# Nanobody replacements against a DUF6514 family protein

The target is a DUF6514 family protein from Dysosmobacter.

Target sequence: MEKSLAGIAWCKGNPVHYYLLTEELENELKLYGVSVSYLGETAQTRGLTLSYQGAMRLLDLLRRGTVTPVTACDVVMDWLLDQD

Starting nanobody binder, numbered sequentially along the chain: QVQLQESGGGLVQPGGSLRLSCAASGSISSRYVVGWYRQAPGKQREPVAISDGGGVTRYAEPVKGRFTISRDNAQNKVYLQMNSLKPEDTAVYYCWLLDIRRSESSWGQGTQVTVSS

This is the structural model for those sequences.
């Protein structure tokens, strides 16, 4: 599973890092996820979407909202529910 | 743990069609990635078609244009429409589900598809 930096926001003077997670399946299929790191804490959700662009839009939403690890899972799950 | 049960497999001539169904024991929604894998004798289980919670689908190269995955969240079902079947499509087909929140996969028991004259 590969992890690449997709954005940075600043919370209380410290950086929050937003990463794209890429999981390769057999037959060159890929699943994308997200990871949020702040002050040594990390929250991640793998296997969210087949869409690179969808994952990048989610990462931008997380960055613009300065989402930290404590609330990241809830924000991601809310994002998923909006697709229902 | 969501339980999955496949149906619709069978024997079909080359060029024929089959529609596989997968019944889920619980609600399937955008919180789940769903798909179909297959395993031919002596080979590793491989992904064939995947559908994410946003409705994006992806297919393995050998089946593009011939297979279509769909899901019916109201009935908790996943489908695989298989057209223009070839002998190399012969395999046990498995329904697969990834619970995104728990990072846990669930598998059906499989349904045999045999493409032969």
């Amino acid at each position: 599973m590969e992890k690449s930096l997709a954005g940075i926001a600043w919370c209380k003077g410290n950086p929050v890092h937003y990463y794209l997670l890429t999981e390769e399946l057999e037959n060159e299929l890929k699943l994308y996820g997200v990871s949020v790191s702040y002050l040594g804490e990390t929250a991640q959700t793998r296997g969210l979407t087949l869409s690179y662009q969808g994952a990048m839009r989610l990462l931008d939403l997380l960055r613009r909202g300065t989402v930290t690890p404590v609330t990241a899972c809830d924000v991601v799950m809310d994002w998923l529910l909006d697709q229902d | 743990q969501v339980q999955l049960q496949e149906s619709g497999g069978g024997l079909v001539q080359p060029g024929g069609s089959l529609r596989l169904s997968c019944a889920a024991s619980g609600s399937i929604s955008s919180r789940y990635v769903v798909g179909w894998y297959r395993q031919a004798p002596g080979k590793q289980r491989e992904p064939v078609a995947i559908s994410d919670g946003g409705g994006v689908t992806r297919y393995a190269e050998p089946v593009k244009g011939r297979f279509t995955i769909s899901r019916d969240n109201a009935q908790n079902k996943v489908y695989l429409q298989m057209n223009s079947l070839k002998p190399e499509d012969t395999a046990v087909y498995y329904c697969w589900l990834l619970d995104i929140r728990r990072s846990e996969s669930s598998w059906g028991q499989g349904t045999q598809v045999t493409v032969s004259s």

Nothing here is measured in a laboratory; structures and binding outcomes alike are model predictions.

## Mutant 1

What does I50K+D52N+G54F+R101K do to the starting design, our first parent sequence?

Prediction: The model finds it much less likely to bind, with no reliable placement. In the parent, CDR2's Ile50 rests against target Leu29 and Leu50, while binder Asp52 hydrogen-bonds to target Thr49 and the Leu50 backbone. A charge between leucines may be costly, though no replacement is isolated.

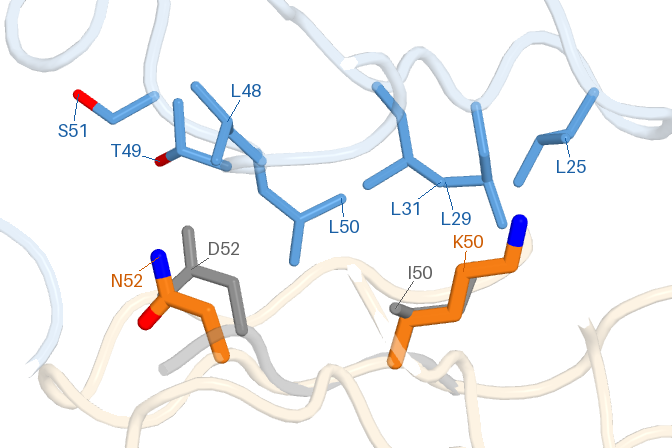
D52N and I50K overlaid on the parent's pose near target Leu29, Thr49 and Leu50, with old side chains gray, new ones orange and target residues blue. Each close-up shows one of several predicted models, with close polar atoms joined by dashes; the text follows the consensus of the predictions, so the two can differ.

## Mutant 2

How does S29N+D52H+G54S+I100L fare?

Prediction: Binding becomes far less likely, and the modelled arrangement is uncertain. Histidine may not reproduce binder Asp52's hydrogen bonds, and leucine reshapes CDR3's Ile100, which lies against target Leu48 and Leu80.

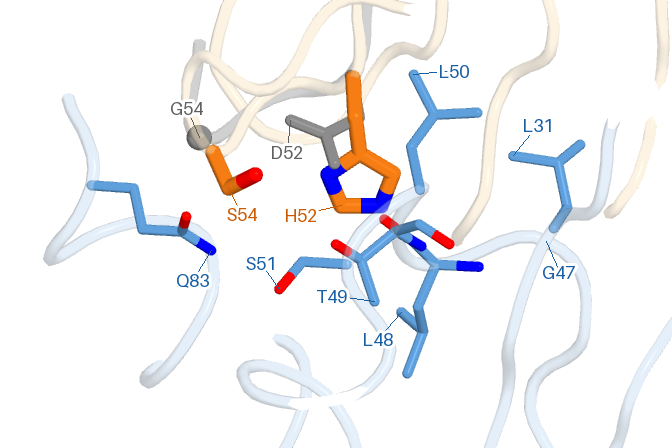
D52H and G54S overlaid on the parent's pose near target Thr49, Leu50 and Gln83.

## Mutant 3

What if S51G+V56A trims CDR2?

Prediction: This mutant is much less likely to bind, and the model cannot place it confidently. Binder Val56 originally leans on target Leu50, which binder Ser51 only grazes. Alanine may cover that leucine poorly, while glycine could loosen the loop.

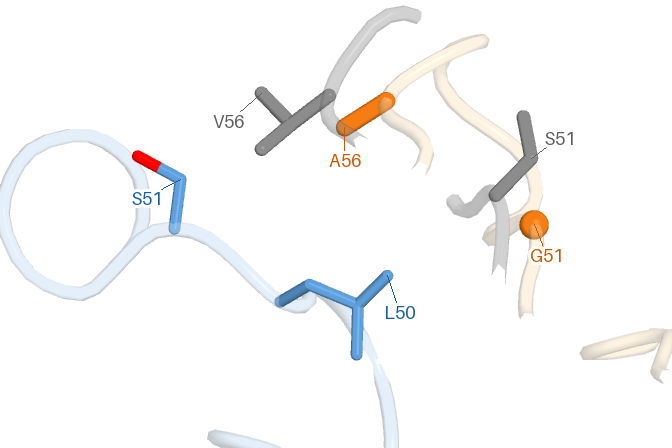
V56A and S51G beside target Leu50 and Ser51.

## Mutant 4

Which way does S30H+T57V move things?

Prediction: It is less likely to bind, by the model. CDR1's Ser30 hydrogen-bonds to target Asp84 and the Leu80 backbone; histidine instead lies against Leu80 and Leu81. Binder position 57 skims target Leu50 either way. The visible change is in CDR1, but either replacement could be responsible.

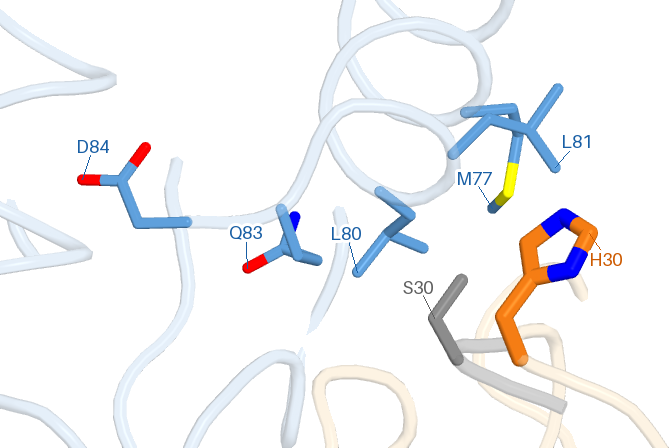
S30H near target Leu80, Leu81 and Asp84.

## Mutant 5

What should we expect from D52E+G54N?

Prediction: The modelled chance of binding falls sharply, and no dependable pose emerges. Glutamate keeps binder Asp52's charge but reaches farther, perhaps overshooting its hydrogen-bond partners. Losing flexibility at binder Gly54 is another possibility.

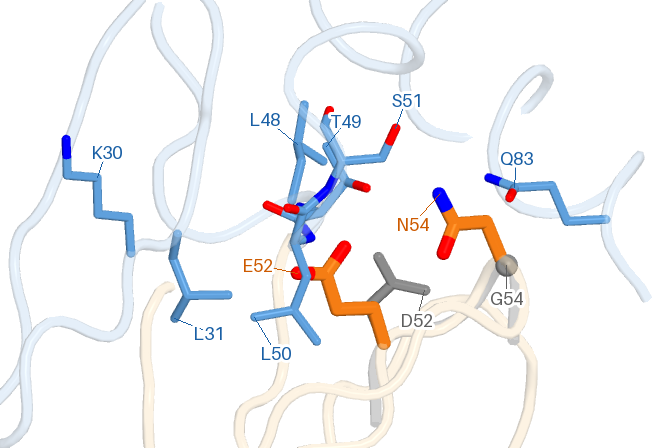
D52E and G54N overlaid on the parent's pose near target Thr49, Leu50 and Gln83.

## Mutant 6

And G54H+R101L?

Prediction: The model rates it far less likely to bind. Where binder Gly54 just brushes target Gln83, histidine meets Trp79 and Leu80 and hydrogen-bonds to the latter's backbone. In CDR3, Leu101 keeps arginine's contact with target Met77. These contacts do not explain the drop.

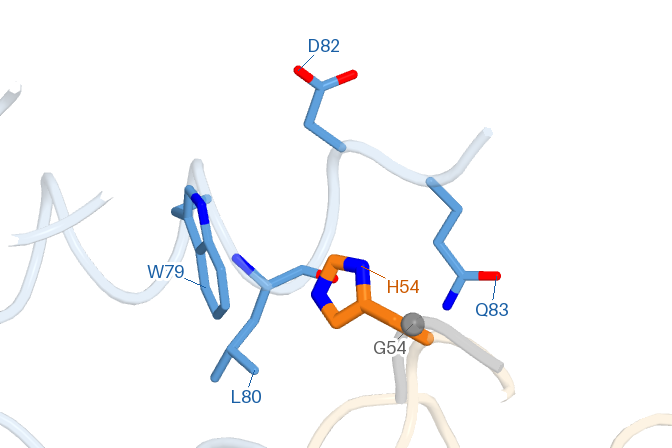
G54H beside target Trp79, Leu80 and Gln83.

## Mutant 7

What follows from S29G+V56F?

Prediction: Binding is much less likely, with the model unsure where the binder sits. CDR1's Ser29 scarcely reaches target Asp84, though glycine could alter the loop. Phenylalanine may be too bulky for binder Val56's place against target Leu50.

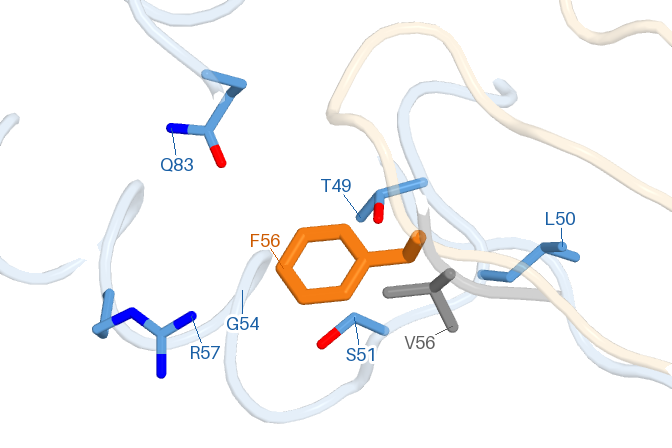
V56F near target Thr49, Leu50 and Ser51.

## Mutant 8

How does S29N+R101Y compare with the parent sequence?

Prediction: It is far less likely to bind, by the model. The parent's Arg101 lies along target Met77, but without a trustworthy structure for the mutant, the contacts leave the cause open.

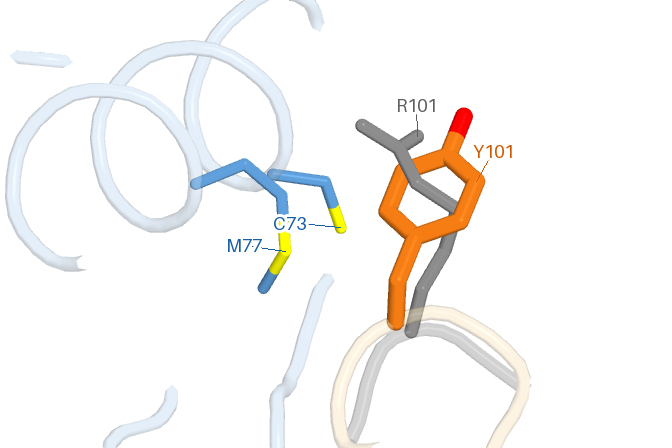
R101Y near target Cys73 and Met77.

## Mutant 9

What happens with T57E+I100N?

Prediction: The likelihood of binding drops steeply, and the model settles on no clear pose. Asparagine probably suits target Leu48 and Leu80 less well than the binder's hydrophobic Ile100 does, although the new charge in CDR2 may also matter.

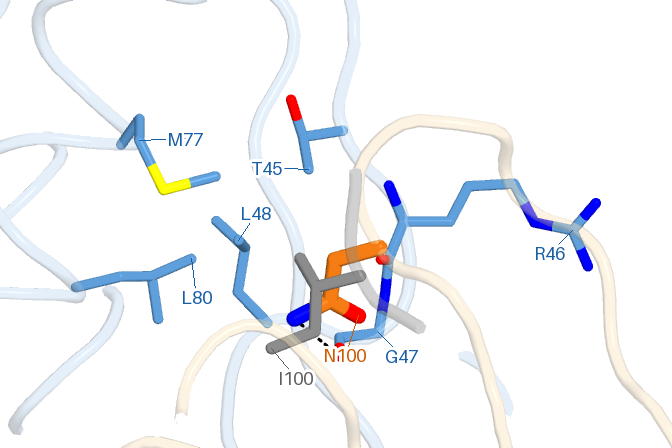
I100N near target Leu48, Met77 and Leu80.

## Mutant 10

Where does T57W+R58N lead?

Prediction: The mutant is much less likely to bind and lacks a convincing modelled position. CDR2's Arg58 lies against target Leu50, and the shorter asparagine may fail to cover it. The neighboring tryptophan also adds considerable bulk.

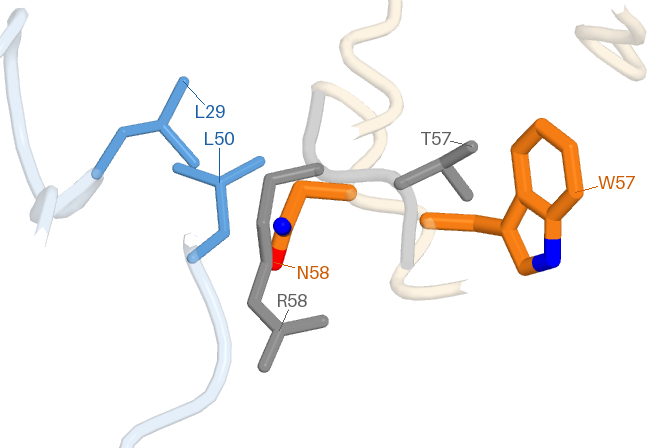
R58N and T57W near target Leu29 and Leu50.

## Mutant 11

What does L98R+S103Q do in CDR3?

Prediction: The model finds it much more likely to bind, and it becomes the parent sequence. Binder position 98 trades leucine's contact with target Gly47 for a salt bridge to Glu23. Where binder Ser103 simply touches target Arg46, glutamine hydrogen-bonds to its side chain and backbone and also reaches Thr45. Longer polar side chains plausibly help, but the credit cannot be divided.

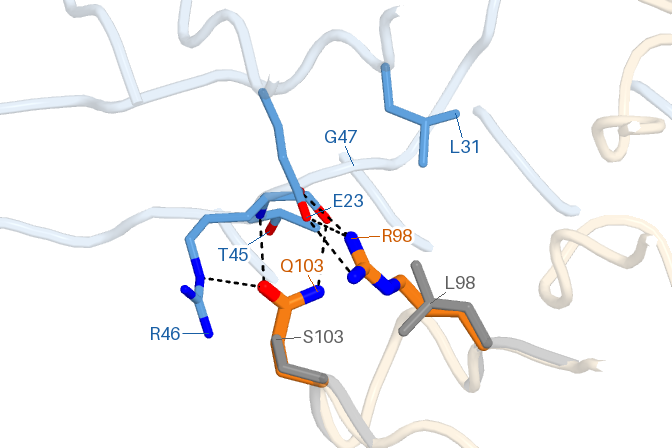
L98R and S103Q near target Glu23, Thr45 and Arg46.

## Mutant 12

How about R58K+Q103N?

Prediction: Binding is less likely in the model. Binder Lys58 still meets target Leu50. Binder Asn103 bonds to the backbones of target Gln44 and Arg46 but loses Thr45 and the hydrogen bond to Arg46's side chain, so shorter reach may matter. Elsewhere, binder Val33 gains target Leu48, while binder Ile50 loses target Leu29.

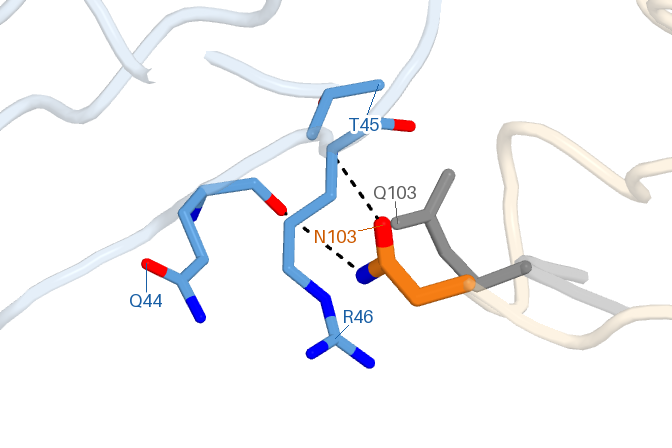
Q103N beside target Gln44, Thr45 and Arg46.

## Mutant 13

What comes of S30T+R31L+D52T+G54Q?

Prediction: It is far less likely to bind, and the model docks it differently. CDR1 gives up its contacts around target Met77, Leu80 and Asp84, while binder Thr52 and Gln54 hydrogen-bond to target Arg46. Losing binder Asp52's hold on target Thr49 and Leu50 may contribute to the shift.

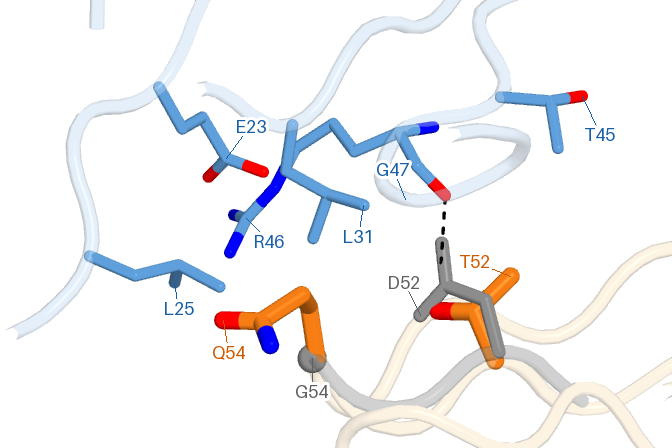
D52T and G54Q near target Leu31 and Arg46, with the parent overlaid on the mutant's pose.

## Mutant 14

What would you expect of S30Y+Y59L?

Prediction: By the model, it is about as likely to bind as the parent sequence, which stays. Binder Tyr30 exchanges serine's hydrogen bonds for contact with target Leu80 and Leu81, suggesting those bonds are replaceable. CDR2's position 59 remains at the fringe of target Leu29.

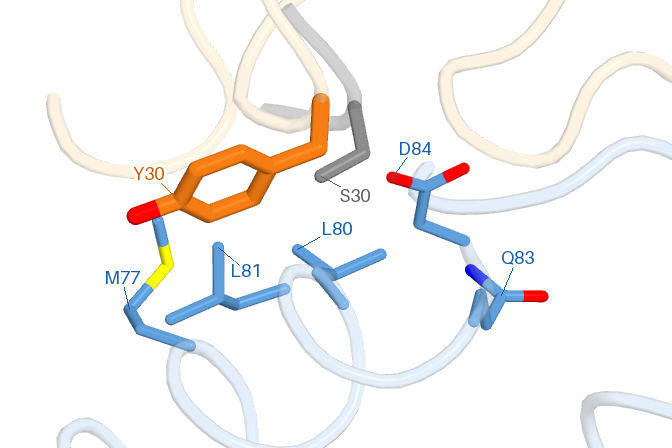
S30Y near target Leu80, Leu81 and Asp84.

## Mutant 15

How does R31F+Q103D turn out?

Prediction: The model makes binding more likely, and both replacements carry forward. In CDR1, Phe31 keeps arginine's contact with target Met77 and adds Leu80 and Leu81, a hydrophobic helical patch that should suit a ring. Binder Asp103 swaps glutamine's hydrogen bonds for a salt bridge with target Arg46. Either could help. Meanwhile, binder Pro47 gains target Leu25, and binder Ser30 loses its bond to target Leu80.

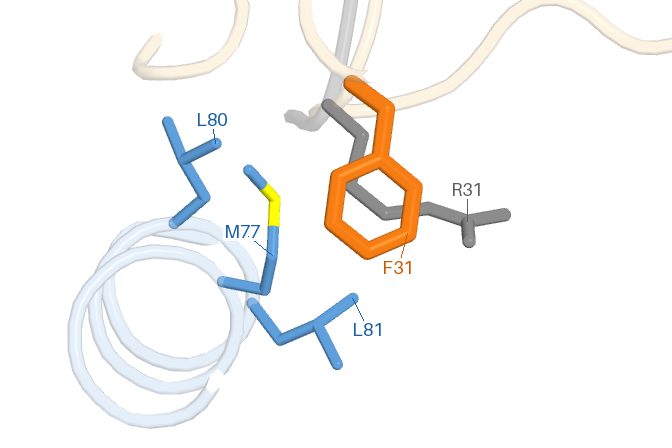
R31F beside target Met77, Leu80 and Leu81.

## Mutant 16

What is the effect of G54Q+Y59I+W96L+R101Y?

Prediction: This mutant is less likely to bind, by the model. Binder Gln54 hydrogen-bonds to target Trp79's backbone, and binder Tyr101 still meets target Met77. Binder positions 59 and 96 are marginal before and after. The binder's Pro47 loses target Leu25, while its Arg58 bonds to target Leu50's backbone and its Pro62 reaches target Asn27. No clear cause emerges.

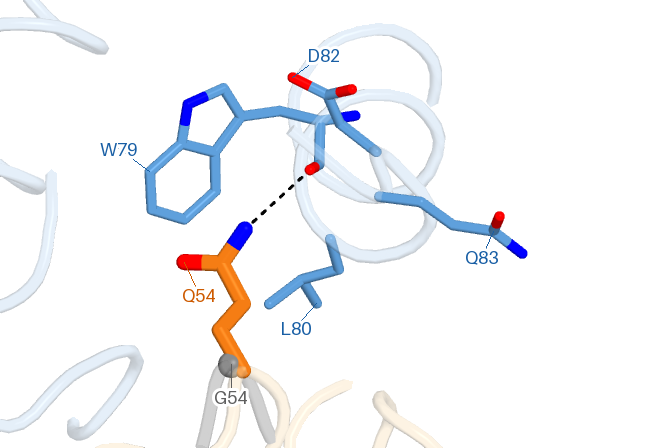
G54Q near target Trp79, Leu80 and Gln83.

## Mutant 17

Where does S29N+V56T+R98F+D103Q take us?

Prediction: It is more likely to bind, by the model, and is kept. Binder Arg98 pairs with target Glu23 but also sits near the positive target Arg46. Phenylalanine gives up the bridge and settles against Arg46 and Gly47, possibly relieving repulsion. Binder Gln103 trades aspartate's salt bridge for contact with target Thr45 and a bond to Arg46's backbone. Binder Thr56 stays on target Leu50, and binder Asn29 makes no lasting contact. Individual contributions remain unresolved.

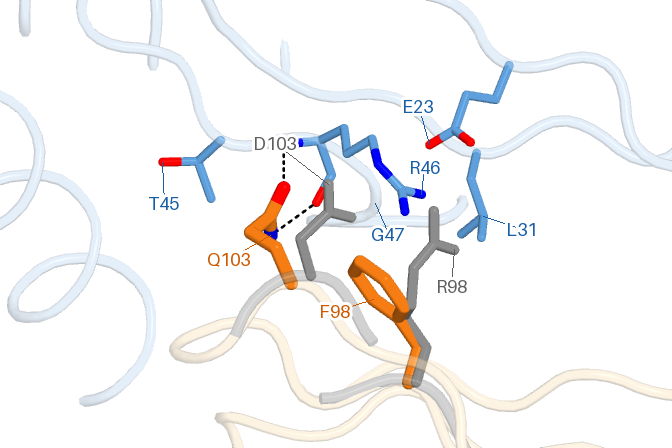
R98F and D103Q near target Glu23, Arg46 and Gly47.

## What does this target want?

The best predicted design is mutant 17, which differs from the start by S29N+R31F+V56T+L98F+S103Q. The model is confident of its interface and finds it far more likely to bind than the starting nanobody.

Final sequence: QVQLQESGGGLVQPGGSLRLSCAASGSINSFYVVGWYRQAPGKQREPVAISDGGGTTRYAEPVKGRFTISRDNAQNKVYLQMNSLKPEDTAVYYCWLFDIRRQESSWGQGTQVTVSS

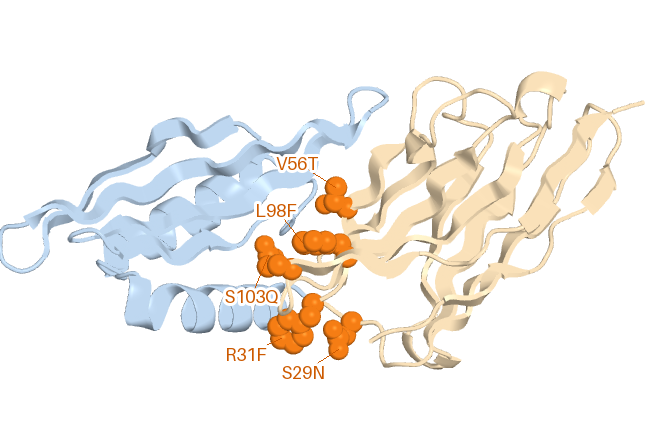
The whole final complex, with the target pale blue, the binder pale orange and side chains that differ from the start as orange spheres.

The predictions favor a binder that surrounds the target loop from Arg46 to Leu50. In CDR2, that means a short hydrogen-bonding Asp52, with Ile50, Arg58 and a compact valine or threonine at 56 covering target Leu50. In CDR3, they favor Phe98 against target Arg46 and Gly47, and glutamine or aspartate at binder position 103 to engage that arginine.

On the target helix bearing Met77, Leu80 and Leu81, they favor nonpolar contact from binder Phe31 and Ile100, with binder Arg101 alongside. The binder's framework contributes too, with Glu46, Pro47 and Ala60 around target Asn27.

The predictions discourage charge at binder position 50, a polar side chain at 100, large size changes at 56, and replacing Asp52 or Gly54. Each warning is tentative, because every mutant combines replacements.